Engineer: The target is an interleukin-8-like protein from Galeoidea. The site combines hydrophobic helical side chains with loops bearing polar and basic groups, so how does a nanobody cover the first while accommodating the second?

The target sequence: MNSKVTLIILILFALYMDSTQAGRTGMNLRCNCIKTRSKPIHPKLIQDIKILKSRPHCPNVEIIVSVKGNEVCLNPKALWVKMIVNSFFKKQMNFSEEKADV

The starting nanobody: EVQLVESGGGLVQPGRSLTLSCAASGFVSEGDPMGWYRQAPGKQRELVAAILYEYTHYADSVKGRFTISRDNAKNSIYLQMNSLRPEDTALYYCALAKDKEYFDKADDFIYWGQGTQVTVSS

Co-folded model of the target and the binder:
């Protein structure tokens, strides 16, 4: 039991330290997004897309769209969100004649 | 209740083209993701192409060769398949997800058609 209990305590401590590492993430209160919209958004309603990369105060990638003057958070892992982001950047590339990959 | 009926499959030579159609009965909106999946013998069903409003997504194996489109007036989607290869041989399914995320998961789709066979013989 000693080594199994030690392993279990280390696992629980690692999960607890994840919470404390997430104490940097407990500064997730500095993330702009707490929850994300699950329902797809009509492309004509999207005015702008802002992508915030992982950073010290927020380990999450955040995708924020402007819809009728309101900011709406999207899940970066959702396929429909990736499709929206790709479409938006293709539109920008068409104007600039730059690379349109992704 | 929505029913999906695929058509347009067949036997073709490599390099040729086919257009698949999927007609939906019942209410379907542009905001309902639709797509094409395929299942080759002995393999798992895989996503080929998806459409949501004007947004499209393609599997890497078909990019540049296949084009998905939607005709809302006919309540239908299409898959234009160009430059067909023997590895494109599969049973092709139309699928619909009502207000769900879909991300490479068949479980995200609620309605399925019976499928249409595409055979590319070498």
């Amino acid at each position: 039991m000693n080594s199994k209990v030690t392993l279990i305590i280390l696992i629980l401590f690692a999960l607890y330290m994840d919470s404390t590492q997430a104490g940097r993430t407990g500064m997730n209160l500095r993330c702009n997004c707490i929850k994300t919209r699950s329902k797809p958004i009509h492309p004509k309603l999207i005015q702008d897309i802002k992508i915030l990369k992982s950073r010290p105060h927020c380990p999450n990638v955040e995708i924020i769209v402007s819809v009728k003057g309101n900011e709406v958070c999207l899940n970066p892992k959702a396929l429909w969100v990736k499709m929206i982001v790709n479409s938006f950047f293709k539109k920008q590339m068409n104007f600039s004649e730059e690379k349109a990959d992704v | 209740e929505v029913q999906l009926v695929e058509s347009g499959g067949g036997l073709v030579q490599p390099g040729r083209s086919l257009t698949l159609s999927c007609a939906a009965s019942g209410f379907v909106s542009e905001g309902d993701p639709m797509g094409w999946y395929r299942q080759a013998p002995g393999k798992q069903r895989e996503l080929v192409a998806a459409i949501l409003y004007e947004y499209t997504h393609y599997a890497d194996s078909v990019k540049g060769r296949f084009t998905i489109s939607r005709d809302n007036a006919k309540n239908s989607i299409y898959l234009q398949m160009n430059s067909l290869r023997p590895e494109d041989t599969a049973l092709y399914y139309c699928a619909l997800a009502k207000d769900k995320e879909y991300f490479d998961k068949a479980d995200d789709f609620i309605y399925w058609g019976q499928g249409t066979q595409v055979t590319v013989s070498s």

Analyst: All structures and outcomes here are computed predictions, and real binding may differ. Numbering is sequential along each chain, with no antibody scheme. Initially, the binder's CDR2 lies against target residues including Pro43, Trp80 and Met83. CDR1 hydrogen-bonds to target His42, and CDR3 reaches target Ala78 and Leu79.

Engineer: Is complex formation favoured or disfavoured by Asp99Trp+Glu101Ile?

Analyst: Disfavoured, by prediction. In CDR3, Asp99 has no steady partner, while Glu101 rests on target Ala78. With both acids made hydrophobic, the binder cannot be placed reliably, and neither mutation can be blamed alone. The start remains the parent, meaning the best design so far.

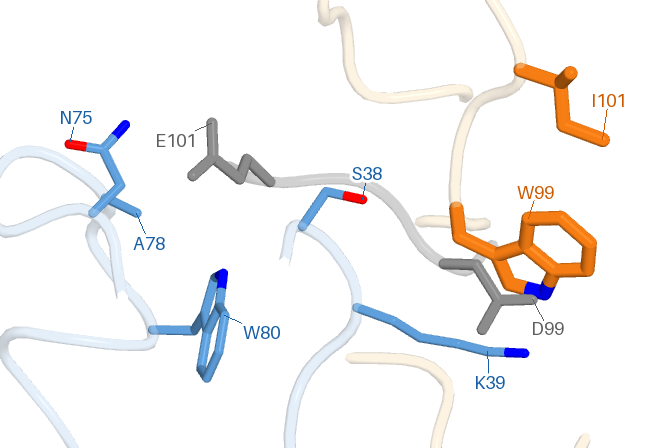
Asp99Trp+Glu101Ile overlaid on the parent's pose, with old side chains gray, new ones orange, and target residues including Lys39 and Ala78 blue. Only one of the repeated predictions is pictured each time, with dashes for its possible hydrogen bonds; the text counts only contacts that most of the models share.

Engineer: Is Lys100Ala an improvement over the parent?

Analyst: Yes, a predicted improvement, and it becomes the parent. This CDR3 lysine has no stable contact, whereas alanine nestles against target Pro40 and Trp80, and binder Asp104 gains contact with target Leu79. A methyl group probably suits those rings better than a long, charged chain.

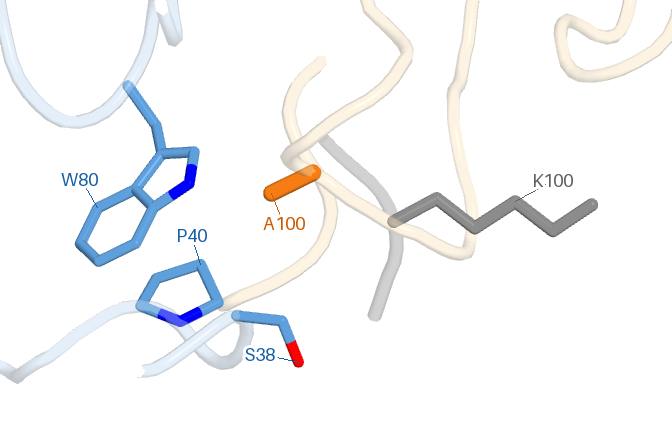
Lys100Ala beside target Ser38, Pro40 and Trp80.

Engineer: Does Phe103Thr reduce the binder's hold?

Analyst: Yes, the predicted hold is reduced. Phe103 in CDR3 leans on target Leu79, and the small, polar threonine plausibly covers that leucine less well, though the variant's placement is uncertain.

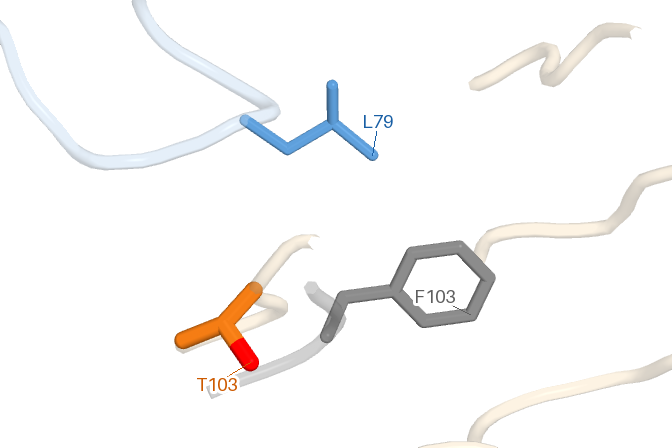
Phe103Thr beside target Leu79.

Engineer: Does His57Ser+Glu101Gln show enhanced affinity?

Analyst: No, predicted affinity is diminished. In CDR2, His57 touches target Leu79 and Met83, and serine keeps only Met83. In this parent, Glu101 contacts target Ser38 and hydrogen-bonds to Asn75 and Trp80, whereas glutamine just grazes Ser38 and Asn75. Either loss could matter.

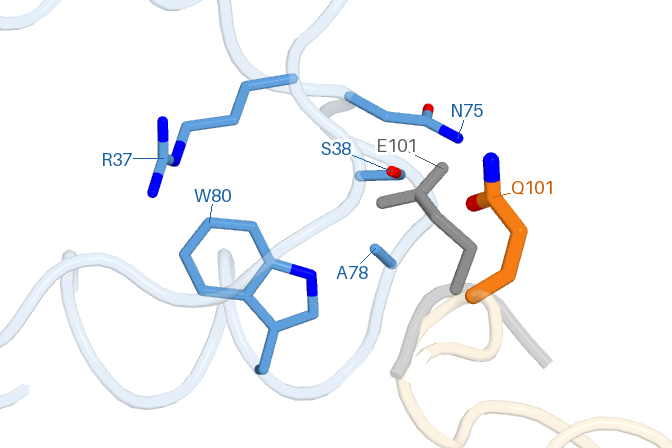
Glu101Gln near target Ser38, Asn75 and Trp80.

Engineer: Determine whether binding rises after Tyr53Glu.

Analyst: No, predicted binding falls sharply. Tyr53 in CDR2 lies against target His42 and Pro43. Glutamate yields no dependable complex, perhaps because a carboxylate cannot replace a broad aromatic face against those rings.

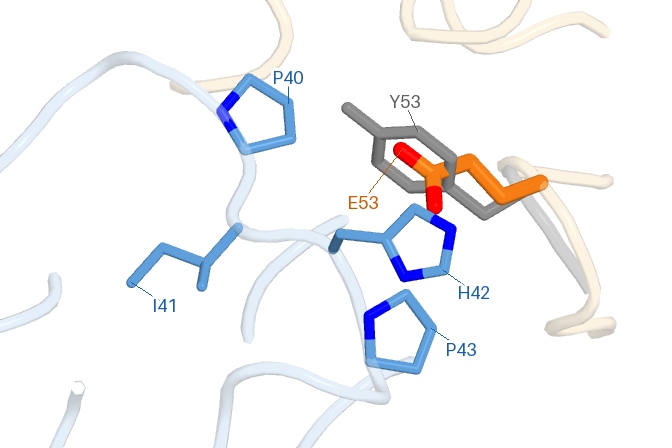
Tyr53Glu overlaid on the parent's pose near target His42 and Pro43.

Engineer: Should I prioritize Tyr55Arg?

Analyst: No, deprioritize it; expected binding drops steeply. Tyr55 in CDR2 spans target Pro43, Met83, Ile84 and Ser87. The variant's contacts are unresolved, but a charge probably fits poorly on this largely nonpolar patch.

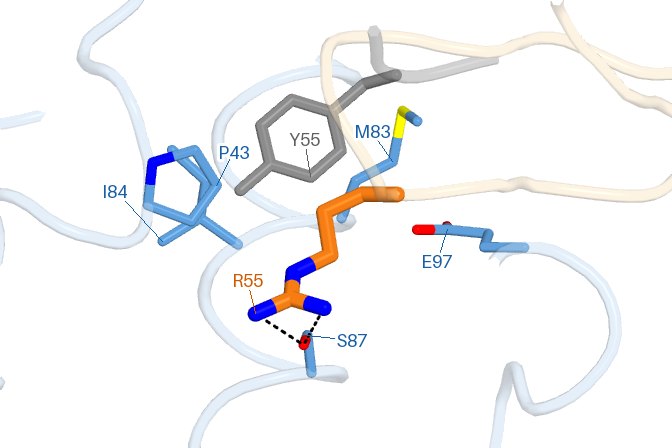
Tyr55Arg near target Pro43, Met83, Ile84 and Ser87.

Engineer: Does Tyr53Leu+Ala100Leu favour or disfavour the complex?

Analyst: It strongly disfavours the modelled complex, leaving no trustworthy arrangement. It removes the aromatic ring beside target His42 and Pro43 and adds bulk beside target Pro40 and Trp80. This step cannot separate those effects.

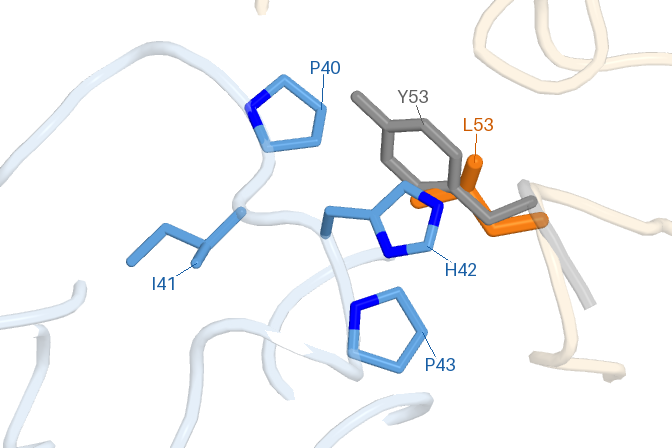
Tyr53Leu near target Pro40, Ile41, His42 and Pro43.

Engineer: Is Gly31Leu+Asp104Leu an improvement?

Analyst: No, predicted binding takes a large step backward. Gly31 in CDR1 skims target Pro40, and Asp104 in CDR3 meets target Leu79. Leucine might crowd the first position or disturb the loop at the second, but without a reliable structure both are guesses.

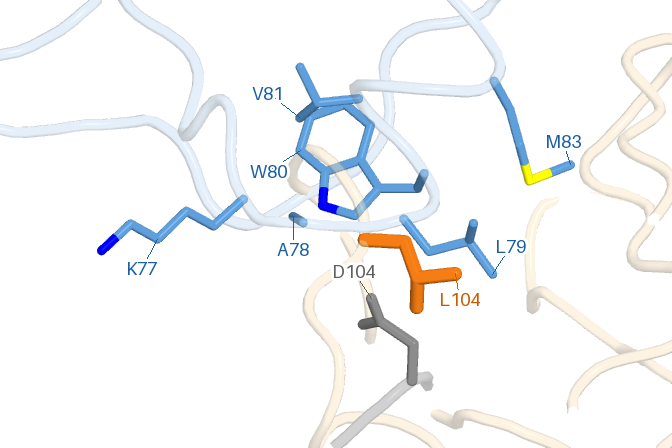
Asp104Leu overlaid on the parent's pose near target Lys77, Leu79 and Trp80.

Engineer: Does Tyr53Leu alone loosen the hold?

Analyst: Yes, the computed hold weakens, and the binder's placement becomes uncertain. Hydrophobicity alone seems insufficient against target His42 and Pro43. The loss is smaller than with Tyr53Leu+Ala100Leu, suggesting that Ala100Leu adds harm there.

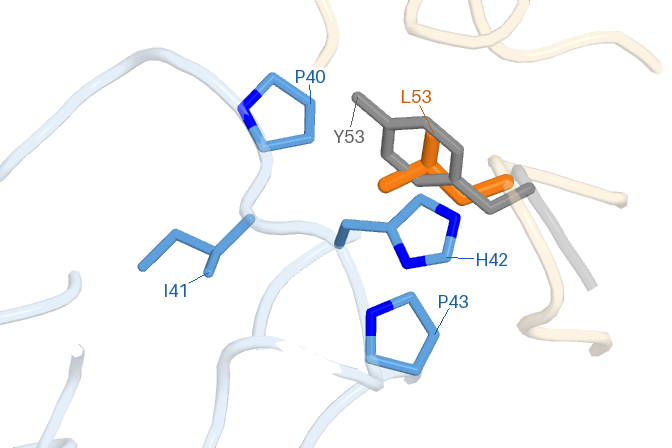
Tyr53Leu beside target His42 and Pro43.

Engineer: Does Tyr53Arg+Asp104Lys enhance affinity?

Analyst: No, expected affinity is greatly diminished, with no credible docking. The side chains contacting target His42, Pro43 and Leu79 both become positive. Repulsion from the target's basic loops is possible, though the pair does not show each mutation's share.

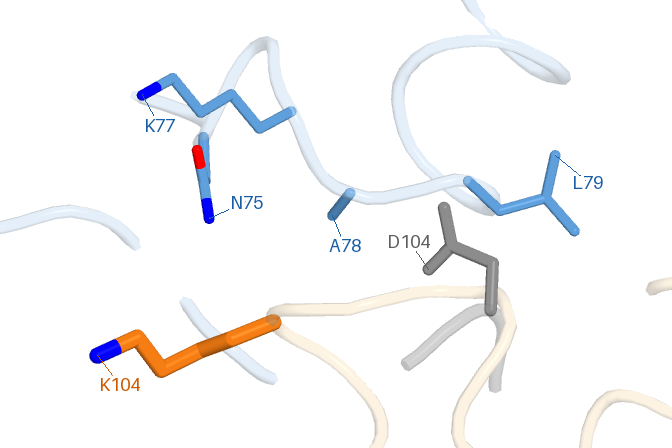
Asp104Lys overlaid on the parent's pose near target Asn75, Lys77 and Leu79.

Engineer: Does binding rise after Asp104Trp?

Analyst: No, it is predicted to fall. Although Asp104 touches the hydrophobic target Leu79, a large ring here leaves the complex poorly defined. The aspartate's small size or charge may matter more than added nonpolar surface.

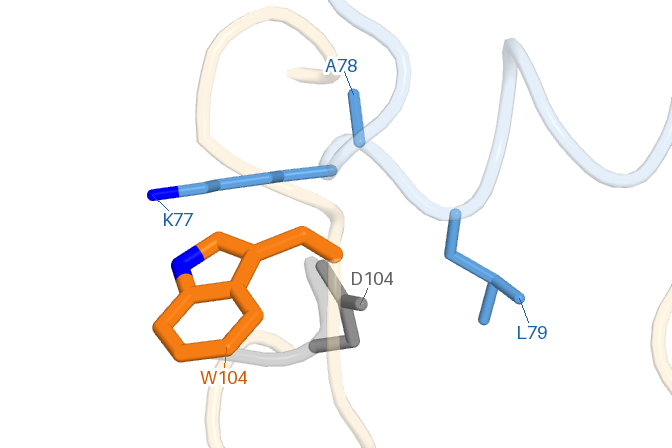
Asp104Trp beside target Lys77, Ala78 and Leu79.

Engineer: Should Asp104Lys alone be a priority?

Analyst: No, predicted binding falls heavily. Where the lysine settles is unclear, but target Lys77 lies near the aspartate's contact with Leu79, so charge reversal may bring repulsion. This mutation could account for the loss with Tyr53Arg+Asp104Lys, leaving the arginine's effect unknown.

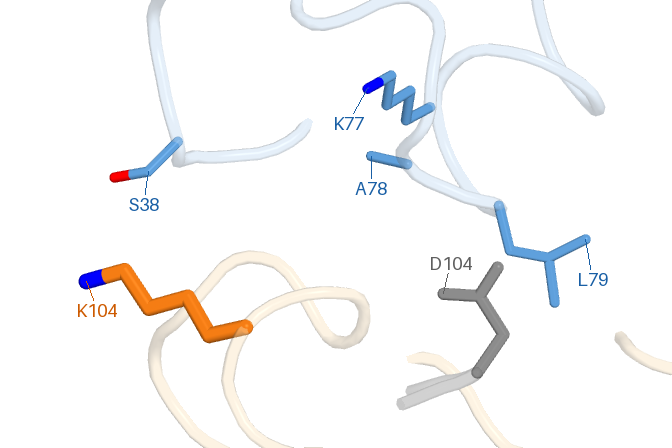
Asp104Lys overlaid on the parent's pose near target Lys77, Ala78 and Leu79.

Engineer: Is complex formation favoured by Ala100Val?

Analyst: It is disfavoured in the prediction. Valine gives up alanine's fit against target Pro40 and Trp80 and only brushes Ser38. Binder Tyr53 gains target Ile41, but binder Ala50 and Asp104 lose target Met83 and Leu79, respectively. The branched side chain seems to shift the interface.

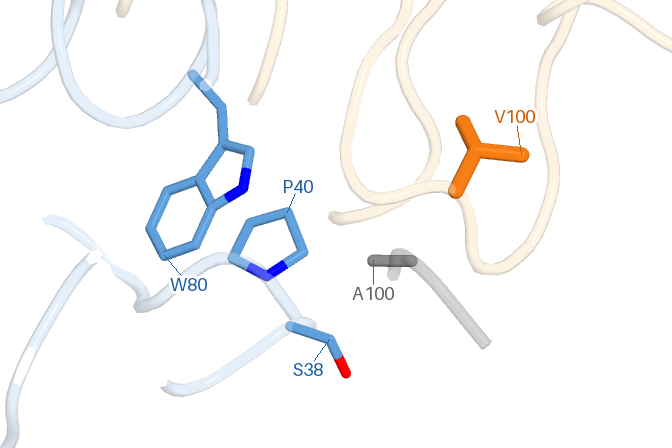
Ala100Val near target Ser38, Pro40 and Trp80.

Engineer: Does Thr56Ile improve on the parent?

Analyst: No, predicted binding is on par, so threonine stays. Either side chain at this CDR2 position only grazes target Met83, which probably leaves extra hydrophobicity little to act on.

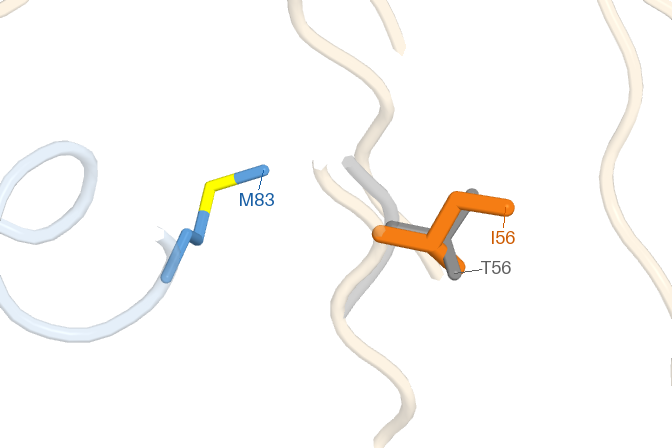
Thr56Ile beside target Met83.

Engineer: Does Ala100Gly reduce the hold?

Analyst: Yes, the modelled hold is reduced. Glycine makes only glancing contact with target Ser38, Lys39, Pro40 and Trp80. Binder Tyr102 picks up target Ala78, but binder Glu101 loses its hydrogen bond to target Asn75. Alanine appears to fill a space that glycine underfills and larger residues overflow.

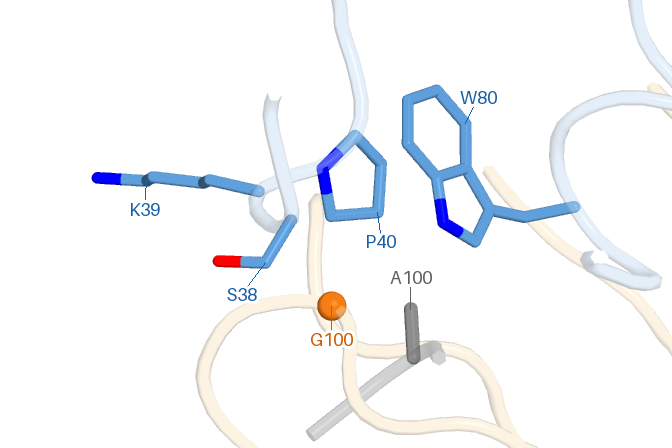
Ala100Gly near target Ser38, Lys39, Pro40 and Trp80.

Engineer: Does Pro33Met+Ile51Leu show enhanced affinity?

Analyst: Yes, predicted affinity is enhanced, and both mutations join the parent. Pro33 in CDR1 has no lasting contact, while the longer, flexible methionine reaches target Leu79 and Met83. Position 51 in CDR2 skims target Met83 either way. The contacts point toward methionine, but no variant isolates it.

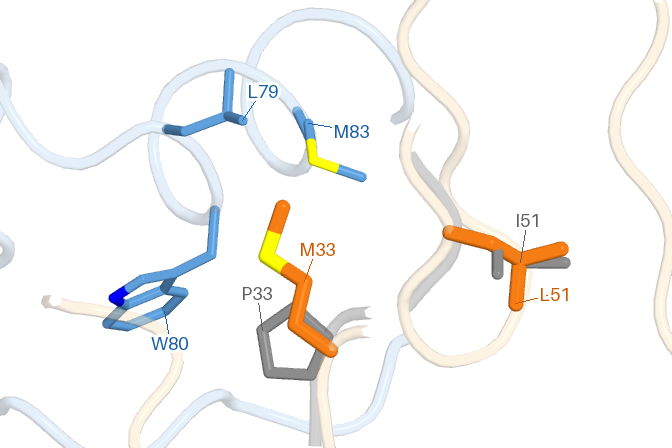
Pro33Met+Ile51Leu near target Leu79, Trp80 and Met83.

Engineer: Determine whether binding rises after Leu52Trp.

Analyst: Yes, predicted binding rises greatly, making this the parent. Leucine in CDR2 touches target Pro40 and Trp80, whereas tryptophan spans Pro43, Trp80, Met83 and Ile84. Its broad ring probably fills this hydrophobic surface more completely.

Elsewhere, binder Met33 gains target Trp80, binder Glu101 gains target Pro40, and binder Asp99 forms a salt bridge with target Lys39. In exchange, binder Ala50 leaves target Met83, and binder Glu54 loses both target Pro43 and a salt bridge to target Lys91.

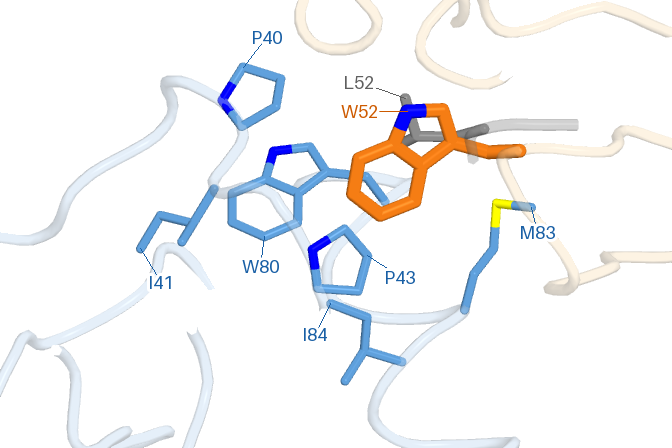
Leu52Trp among target Pro40, Pro43, Trp80, Met83 and Ile84.

Engineer: Should I prioritize Tyr53Gln+His57Phe?

Analyst: No, deprioritize it; computed binding falls. Glutamine keeps target Pro43 but loses His42, while phenylalanine touches target Leu79 and Met83 as histidine does. Losing the tyrosine's contact would fit the other results at binder position 53, though phenylalanine may also contribute.

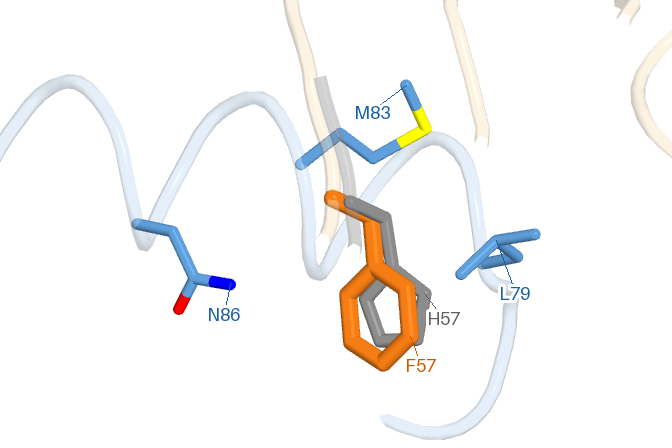
His57Phe near target Leu79, Met83 and Asn86.

Engineer: Which design ranks highest overall?

Analyst: The one carrying Pro33Met+Ile51Leu+Leu52Trp+Lys100Ala. Its predicted binding is far better than the start's, and its interface is modelled with confidence.

Its sequence: EVQLVESGGGLVQPGRSLTLSCAASGFVSEGDMMGWYRQAPGKQRELVAALWYEYTHYADSVKGRFTISRDNAKNSIYLQMNSLRPEDTALYYCALAKDAEYFDKADDFIYWGQGTQVTVSS

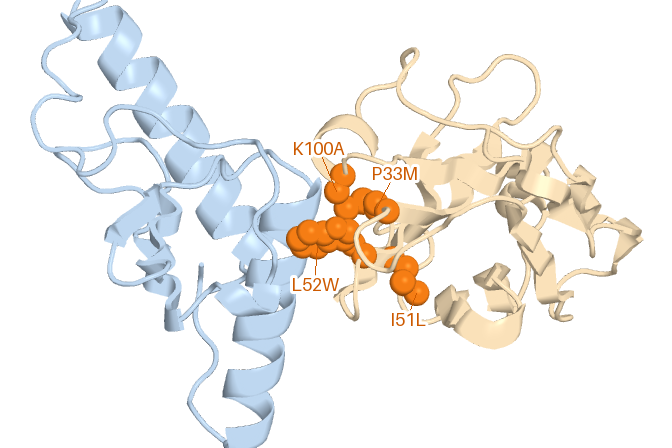
The whole final complex, with the target pale blue, the binder pale orange and side chains that differ from the start as orange spheres.

Engineer: What does this target want from a binder?

Analyst: The predictions favour broad nonpolar coverage of target Pro43, Leu79, Trp80, Met83 and Ile84. On the binder, aromatic Trp52 and Tyr55 supply it alongside Met33 and His57, while Tyr53 lies against target His42 and Pro43.

In CDR3, they favour alanine at position 100 and keeping the acids: Asp99 pairs with target Lys39, Glu101 meets target Ser38 and Pro40, and Asp104 meets target Leu79. The support for Asp99 and Glu101 rests only on contacts and paired mutations. Binder Phe103 is preferred to threonine, although it is not among the final design's main contacts.

They argue against replacing the binder's tyrosines at 53 and 55, especially with charged residues, going larger or smaller than alanine at 100, and putting bulk or, above all, positive charge at 104.